The target was a putative lipoprotein from Staphylococcaceae, possibly represented here by a single domain. The modelled binding site combined one face of a helix with a neighbouring stretch of strands and loops, and was rich in charged side chains. The binder was an antibody Fv.

Target sequence: MKKWCVLLLSIMFLLAACGQKYDTEINEVTKLEKADRDNSKKVDRKNSNFYVYEGGNVIVMSYQSLAGGTSIRSHLYKKNETTDKYEEDRNINAKKYMKNNEPDYKEENLKE

Starting heavy-chain and light-chain sequences: VH: EVTLKESGPALVKPTQTLTLTCTFSGFSLSTSNMAVGWIRQPPGKALEWLANIYSDDEKVYNPSLKNRLTISKDTSKNQVVLTMTNMDPVDTATYYCARTAYSTYDVWGQGTMVTVSS VL: DIQMTQSPSSLSASVGDRVTITCLASEDIITYLAWYQQKPGKAPKLLIYAASVLQSGVPSRFSGSGSGTDYTLTISSLQPEDFATYYCQQTFYKNRTFGGGTKVEIK

In silico complex, binder last:
Amino acid sequence: MKKWCVLLLSIMFLLAACGQKYDTEINEVTKLEKADRDNSKKVDRKNSNFYVYEGGNVIVMSYQSLAGGTSIRSHLYKKNETTDKYEEDRNINAKKYMKNNEPDYKEENLKE
Amino acid sequence: EVTLKESGPALVKPTQTLTLTCTFSGFSLSTSNMAVGWIRQPPGKALEWLANIYSDDEKVYNPSLKNRLTISKDTSKNQVVLTMTNMDPVDTATYYCARTAYSTYDVWGQGTMVTVSS
Amino acid sequence: DIQMTQSPSSLSASVGDRVTITCLASEDIITYLAWYQQKPGKAPKLLIYAASVLQSGVPSRFSGSGSGTDYTLTISSLQPEDFATYYCQQTFYKNRTFGGGTKVEIK
Repeated sequence: MKKWCVLLLSIMFLLAACGQKYDTEINEVTKLEKADRDNSKKVDRKNSNFYVYEGGNVIVMSYQSLAGGTSIRSHLYKKNETTDKYEEDRNINAKKYMKNNEPDYKEENLKE
Repeated sequence: EVTLKESGPALVKPTQTLTLTCTFSGFSLSTSNMAVGWIRQPPGKALEWLANIYSDDEKVYNPSLKNRLTISKDTSKNQVVLTMTNMDPVDTATYYCARTAYSTYDVWGQGTMVTVSS
Repeated sequence: DIQMTQSPSSLSASVGDRVTITCLASEDIITYLAWYQQKPGKAPKLLIYAASVLQSGVPSRFSGSGSGTDYTLTISSLQPEDFATYYCQQTFYKNRTFGGGTKVEIK
């Protein structure tokens, strides 16, 4: 088991594609959204879904509404290609964007 | 070319309400990820951010002033209006409007000086 | 509320000097920081955004660096037109806090 795990991990490490794709980008978007929600501890990566589009240019973060109830809030972030920094784009309806576009990558942590 | 210009009274008496208008051209607040903000600067002092209004009508205010500030827009006129209640001599400043794209103020108006005195 | 502390509040320098201005954020702002230049009687002008990216038309003698809470604006060889007041601004929170400014004066 341990010897085989070491060999398999080496192969997967060499492929690099098996690493968490968009890990840095998702962490950045999470920090930005958390800051926008007054640093709420309820807004974090492990309680959110992420949908990555356009090779990382667009990320939608979805999480359960903080106002109570069961509604899901979705926020769309766009990357500035010059800086690789994200900013929320409120002029794009996030849920409509998700319906009309296929993600390149997704991470779904919301329970249900 | 993107331009912004502030207009409003040069003199306001204490307790009165200040109304400032930012008229802009070369962009629209109906397009994605644009905002107009207001920043003031008392003579010889630092810049102080006041408020932003986004194209989706989200409004963000300086927390220390939020009870005195109201920001609104008229997209058809390319205007943003700032109202500040209960003016005091310490509010004497140059008031700027500026456009932000992607979090920074990349184009500024020339500023308008507002003096608050009896 | 996040606080942005600039230092020094003023400095005197000669043409050709290397000038360094610092900006300290009270919280990690992960390079969401801008620098502005302001000359007397004029509106501020954006120099640098995302901590290190020069705005179009800004001379290459200006540079920005830093991470976390600590950020620096450097002018590698000060020119006569660079005597101005410089402001940092955090762009991480939507309440866009400015630093207190650094006045660069002729020695």

All structures and substitution effects came from computation, and none was measured in the laboratory. Residues are numbered sequentially along each chain, not by an antibody numbering scheme.

In the starting model, the heavy chain lay mainly against target E87 to N91. The light chain covered the target helix from E28 to D36 and reached across to target T83, K85 and Y86. Each variant was compared with the best design up to that point, called the parent sequence.

## Variant 1

Carrying heavy-chain N33→R/light-chain F92→Y, the binder was predicted to attach far less firmly. In the parent sequence, heavy-chain N33 in CDR-H1 rested against target D89 and made a backbone hydrogen bond to N91, while light-chain F92 in CDR-L3 covered target K31, L32 and A35. The variant could not be placed reliably, and neither substitution could be blamed individually.

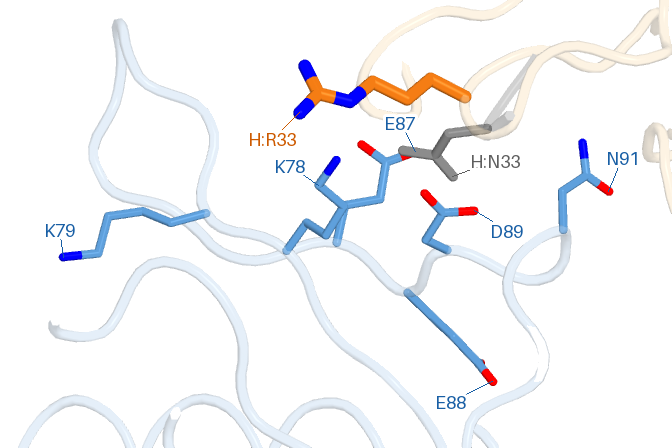
Heavy-chain N33→R near target D89 and N91, with the old side chain gray, the new one orange and target residues blue. Only one of the repeated predictions is pictured each time, with dashes for its possible hydrogen bonds; the description keeps to bonds found in a majority of the models.

## Variant 2

Heavy-chain N33→H/D56→E, in CDR-H1 and CDR-H2, greatly weakened predicted binding. The original residues had lain against target D89 and R90, respectively, and no dependable model showed what their replacements did. A second loss involving heavy-chain N33 suggested that a small amide suited this position, although it was never changed alone.

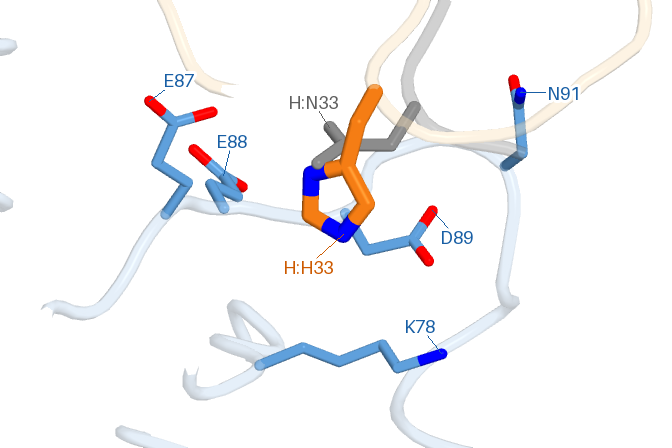
Heavy-chain N33→H beside target E88, D89 and N91.

## Variant 3

When heavy-chain D56→N/E58→D was applied, predicted binding went up. Both CDR-H2 positions still touched target R90, and the shorter D58 kept the salt bridge to it while no longer sitting close to acidic target D36. Removing one negative charge and drawing back another plausibly eased repulsion, although a salt bridge between light-chain K94 and target E88 was lost. Both substitutions were carried forward.

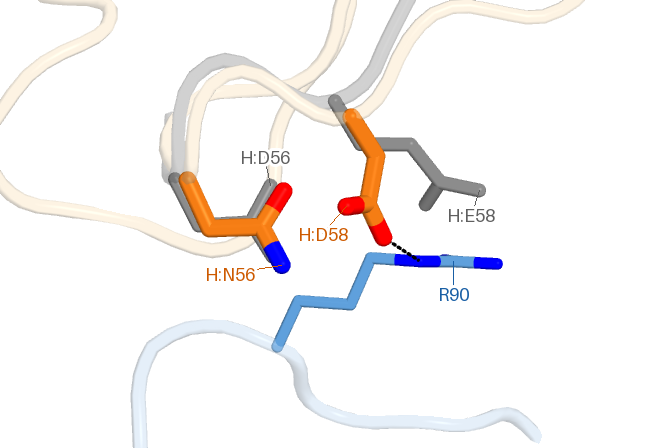
Heavy-chain D56→N/E58→D around target R90.

## Variant 4

Light-chain I30→L was approximately neutral for predicted binding. This CDR-L1 position kept its backbone hydrogen bond to target K85, and leucine added contact with target K31. Elsewhere, heavy-chain S103 lost its backbone hydrogen bond to target E87. The two aliphatic isomers appeared interchangeable here, and the parent sequence kept isoleucine.

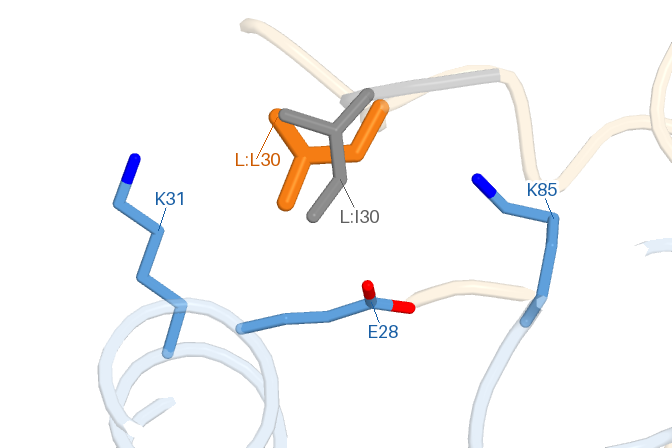
Light-chain I30→L with target E28, K31 and K85.

## Variant 5

With light-chain A50→Q, the binder was expected to hold the target more firmly. Alanine in CDR-L2 had reached only target T83, whereas glutamine lay against both T83 and K85. The longer polar side chain probably covered more of this hydrophilic surface, outweighing a lost hydrogen bond from light-chain T31 to target K85. The substitution entered the parent sequence.

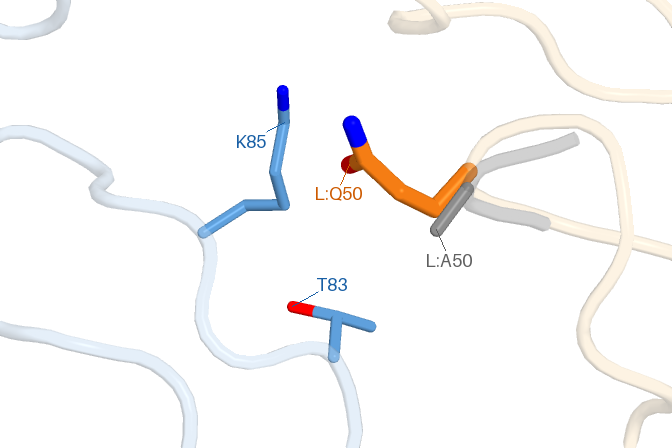
Light-chain A50→Q next to target T83 and K85.

## Variant 6

In CDR-H3, heavy-chain S103→K left computed binding about as it was. Serine's hydrogen bond to target E87 gave way to a salt bridge with target D36, and heavy-chain Y102 gained contact with target E88. However, light-chain I30 and Y93 lost hydrogen bonds, and heavy-chain N56 no longer touched target R90. Gains and losses apparently cancelled, and serine was retained.

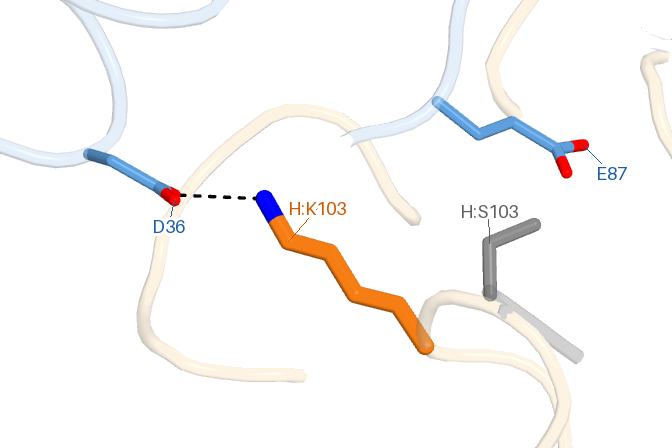
Heavy-chain S103→K with target D36 and E87.

## Variant 7

When heavy-chain T31→L/Y54→D was introduced, predicted binding fell sharply. T31 in CDR-H1 had only grazed target N91, while Y54 in CDR-H2 had rested against target R90. An aromatic ring offers arginine a broad surface that aspartate cannot, despite its complementary charge. That loss may have mattered, but the variant had no reliable bound arrangement and the two effects could not be separated.

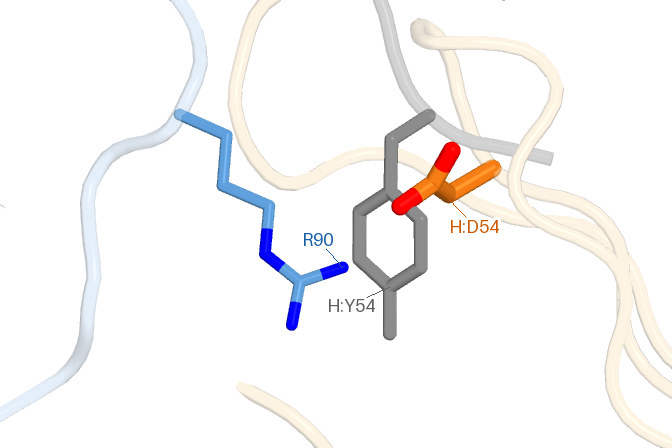
Heavy-chain Y54→D beside target R90.

## Variant 8

Light-chain Y32→F was strongly unfavorable for modelled binding. This CDR-L1 tyrosine had bridged the two parts of the site, lying against target L32 and K85 and hydrogen bonding to target E28 and the Y86 backbone. With phenylalanine, no convincing complex emerged. Because only the hydroxyl was removed, its hydrogen bonds were the likely reason tyrosine was preferred.

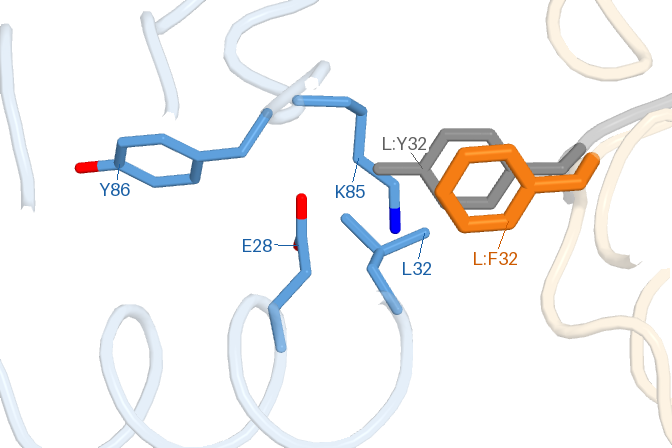
Light-chain Y32→F, overlaid on the parent pose, with target E28, L32, K85 and Y86.

## Variant 9

Bearing heavy-chain N56→D/light-chain F92→H, the binder was predicted to attach much less firmly. The first substitution restored an acid beside target R90, and the second put a smaller, more polar ring where phenylalanine had covered target K31, L32 and A35. The variant's position on the target was uncertain, and either change could have contributed.

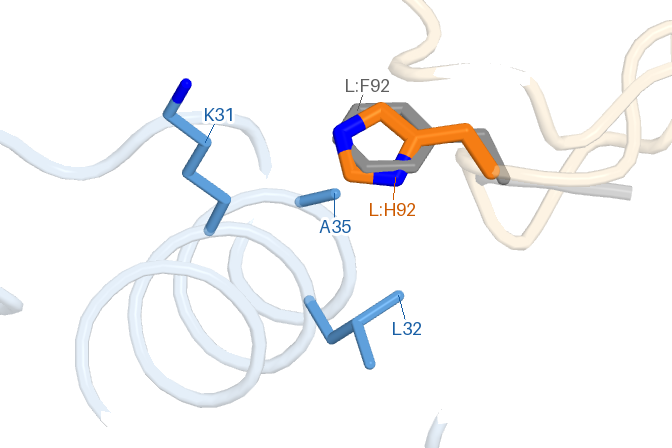
Light-chain F92→H near target K31, L32 and A35.

## Variant 10

Heavy-chain T31→L/light-chain K94→Y, in CDR-H1 and CDR-L3, markedly weakened predicted binding. Leucine made no consistent contact where threonine had brushed target N91. Lysine had hydrogen bonded to the backbone of target D36, whereas tyrosine leaned on D36 and bonded to target D38. Heavy-chain N33 also lost a hydrogen bond to the target R90 backbone. Both variants containing heavy-chain L31 fared badly, which raised suspicion of it without isolating its effect.

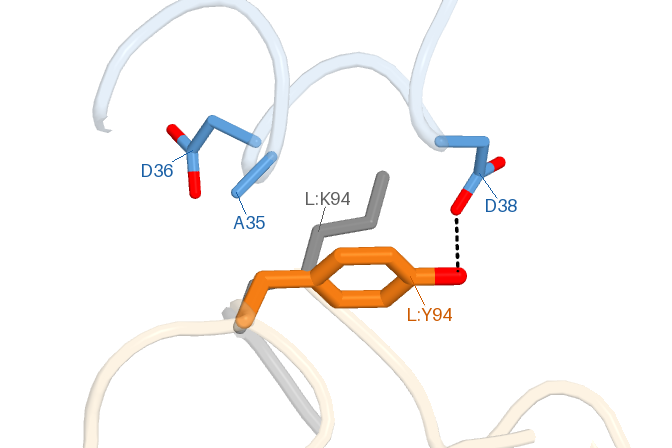
Light-chain K94→Y with target A35, D36 and D38.

## Variant 11

When heavy-chain N56→D was applied alone, computed binding dropped steeply. Both amide and acid lay against target R90, so the contacts did not explain the difference. One possibility was that an extra negative charge was costly near heavy-chain D58 and the acidic residues preceding target R90. The reversal showed that asparagine mattered in this background, and it could account for much of the loss in variant 9.

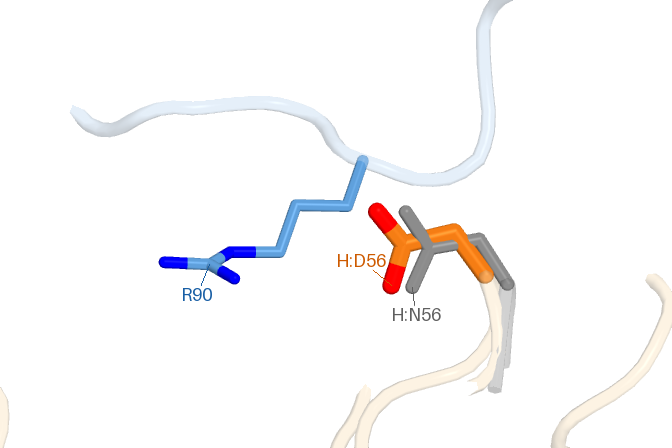
Heavy-chain N56→D next to target R90.

## Variant 12

Heavy-chain A35→G/light-chain Y32→F was highly unfavorable for predicted binding. The CDR-H1 alanine had no persistent target contact, while the tyrosine had supplied hydrogen bonds to target E28 and Y86. As in variant 8, the complex could not be modelled with confidence. Losing the hydroxyl was a sufficient explanation, and glycine evidently did not compensate.

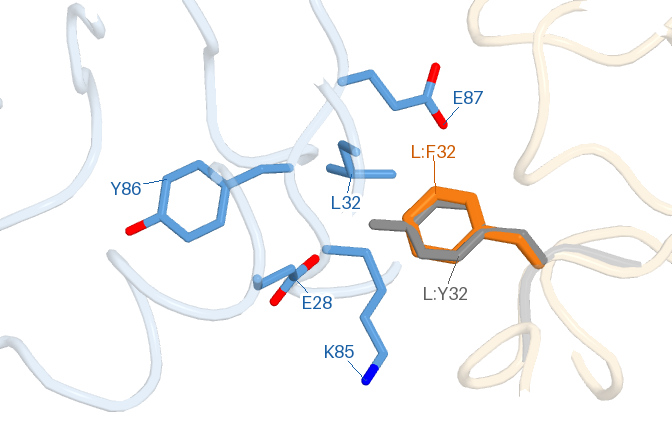
Light-chain Y32→F among target E28, L32, K85 and Y86.

## Variant 13

Carrying heavy-chain S55→L, the binder was predicted to attach more firmly. Serine in CDR-H2 had hydrogen bonded to target N91, whereas leucine bonded to it through the backbone and also laid its side chain against it.

The neighbouring CDR-H1 contacts changed too. Heavy-chain L29 and N33 gained backbone hydrogen bonds to target N91 and D89, respectively, and heavy-chain S32 gained a hydrogen bond to target K78. In exchange, heavy-chain N33 lost bonds to the target E88 and R90 backbone, and heavy-chain N56 lost its contact with R90. Leucine may have seated both loops better around target N91, and it was carried forward.

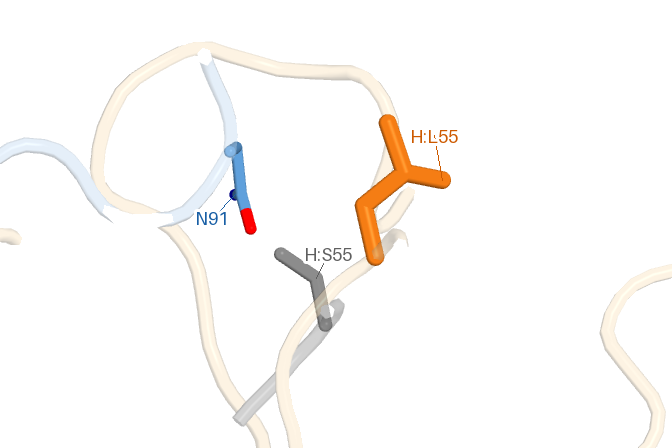
Heavy-chain S55→L beside target N91.

## Variant 14

In CDR-L3, light-chain F92→K severely weakened modelled binding. Phenylalanine had covered target K31, L32 and A35, and the lysine variant found no trustworthy placement. A flexible cation was probably a poor match for a small nonpolar patch bordered by another lysine. Unlike variants 1 and 9, this substitution tested the position by itself.

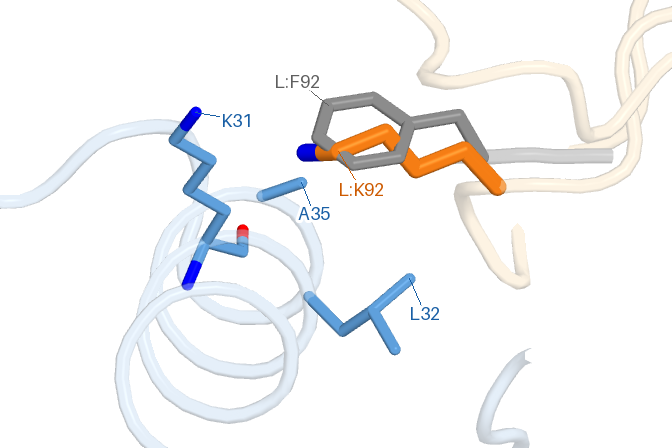
Light-chain F92→K, overlaid on the parent pose, with target K31, L32 and A35.

## Variant 15

When heavy-chain S32→W was introduced, predicted binding went down. Serine had hydrogen bonded to target K78 and D89, whereas tryptophan merely lay against them. Although heavy-chain N33 regained its bond to the target E88 backbone, the two charged residues seemed better served by a small hydroxyl than by a bulky ring.

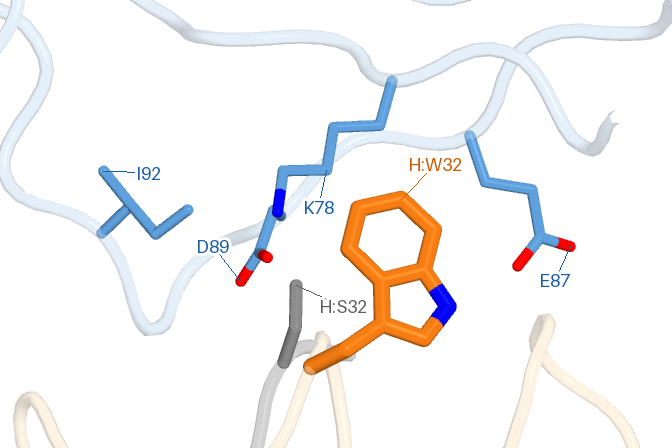
Heavy-chain S32→W near target K78, E87, D89 and I92.

## Variant 16

Light-chain V53→I was unfavorable for computed binding. Both side chains only skimmed target T82 and T83 from CDR-L2, so the contacts gave no reason for the cost of the added carbon. The parent sequence kept valine.

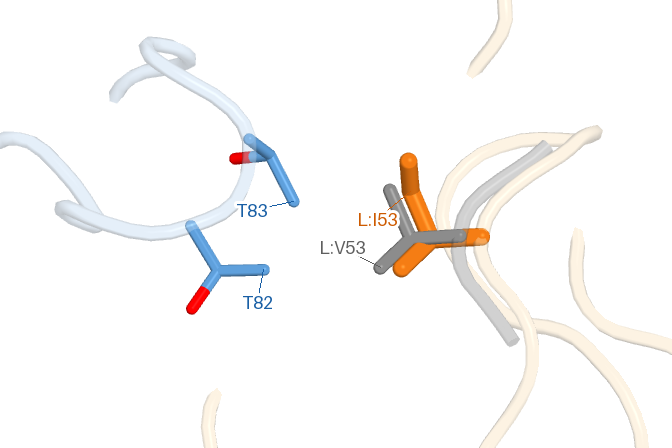
Light-chain V53→I beside target T82 and T83.

## The resulting design

Variant 13 was the best design overall, combining heavy-chain S55→L/D56→N/E58→D with light-chain A50→Q. It was predicted to bind far better than the starting design, and its interface was modelled with confidence.

Final sequences: VH: EVTLKESGPALVKPTQTLTLTCTFSGFSLSTSNMAVGWIRQPPGKALEWLANIYLNDDKVYNPSLKNRLTISKDTSKNQVVLTMTNMDPVDTATYYCARTAYSTYDVWGQGTMVTVSS VL: DIQMTQSPSSLSASVGDRVTITCLASEDIITYLAWYQQKPGKAPKLLIYQASVLQSGVPSRFSGSGSGTDYTLTISSLQPEDFATYYCQQTFYKNRTFGGGTKVEIK

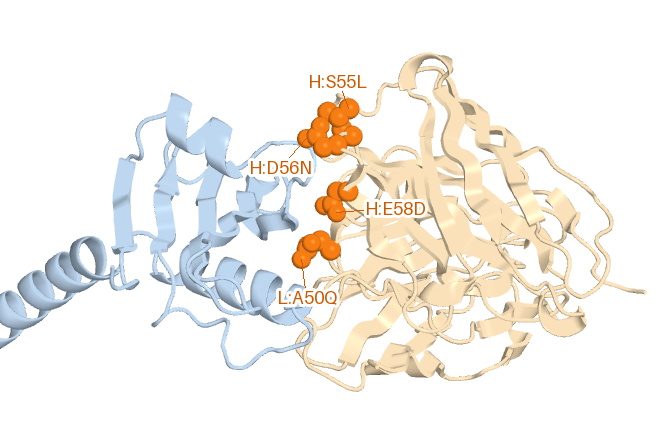
The whole final complex, with the target pale blue, the binder pale orange and side chains that differ from the start shown as orange spheres.

On the light chain, the predictions favored two aromatic anchors: Y32, with a hydroxyl for target E28 and the Y86 backbone, and F92, with a nonpolar ring for target K31, L32 and A35. They also preferred glutamine to alanine at light-chain position 50, where it reached target T83 and K85. Light-chain position 30 tolerated leucine and heavy-chain position 103 tolerated lysine, neither with clear benefit.

On the heavy chain, the predictions favored a close fit to the target loop from D89 to N91. This meant a small hydrogen-bonding side chain at position 32, leucine at 55 against target N91, and a neutral amide at 56. Heavy-chain D58 supplied the salt bridge to target R90, and heavy-chain T31, N33 and Y54 appeared worth keeping, although these four positions were only ever changed alongside others.

The predictions argued against removing the light-chain Y32 hydroxyl, placing lysine at light-chain 92, restoring an acid at heavy-chain 56, or adding bulk at heavy-chain 32 or light-chain 53. Despite the site's many charges, they favored well-placed hydrogen bonds and closely fitting side chains over additional charge on the binder.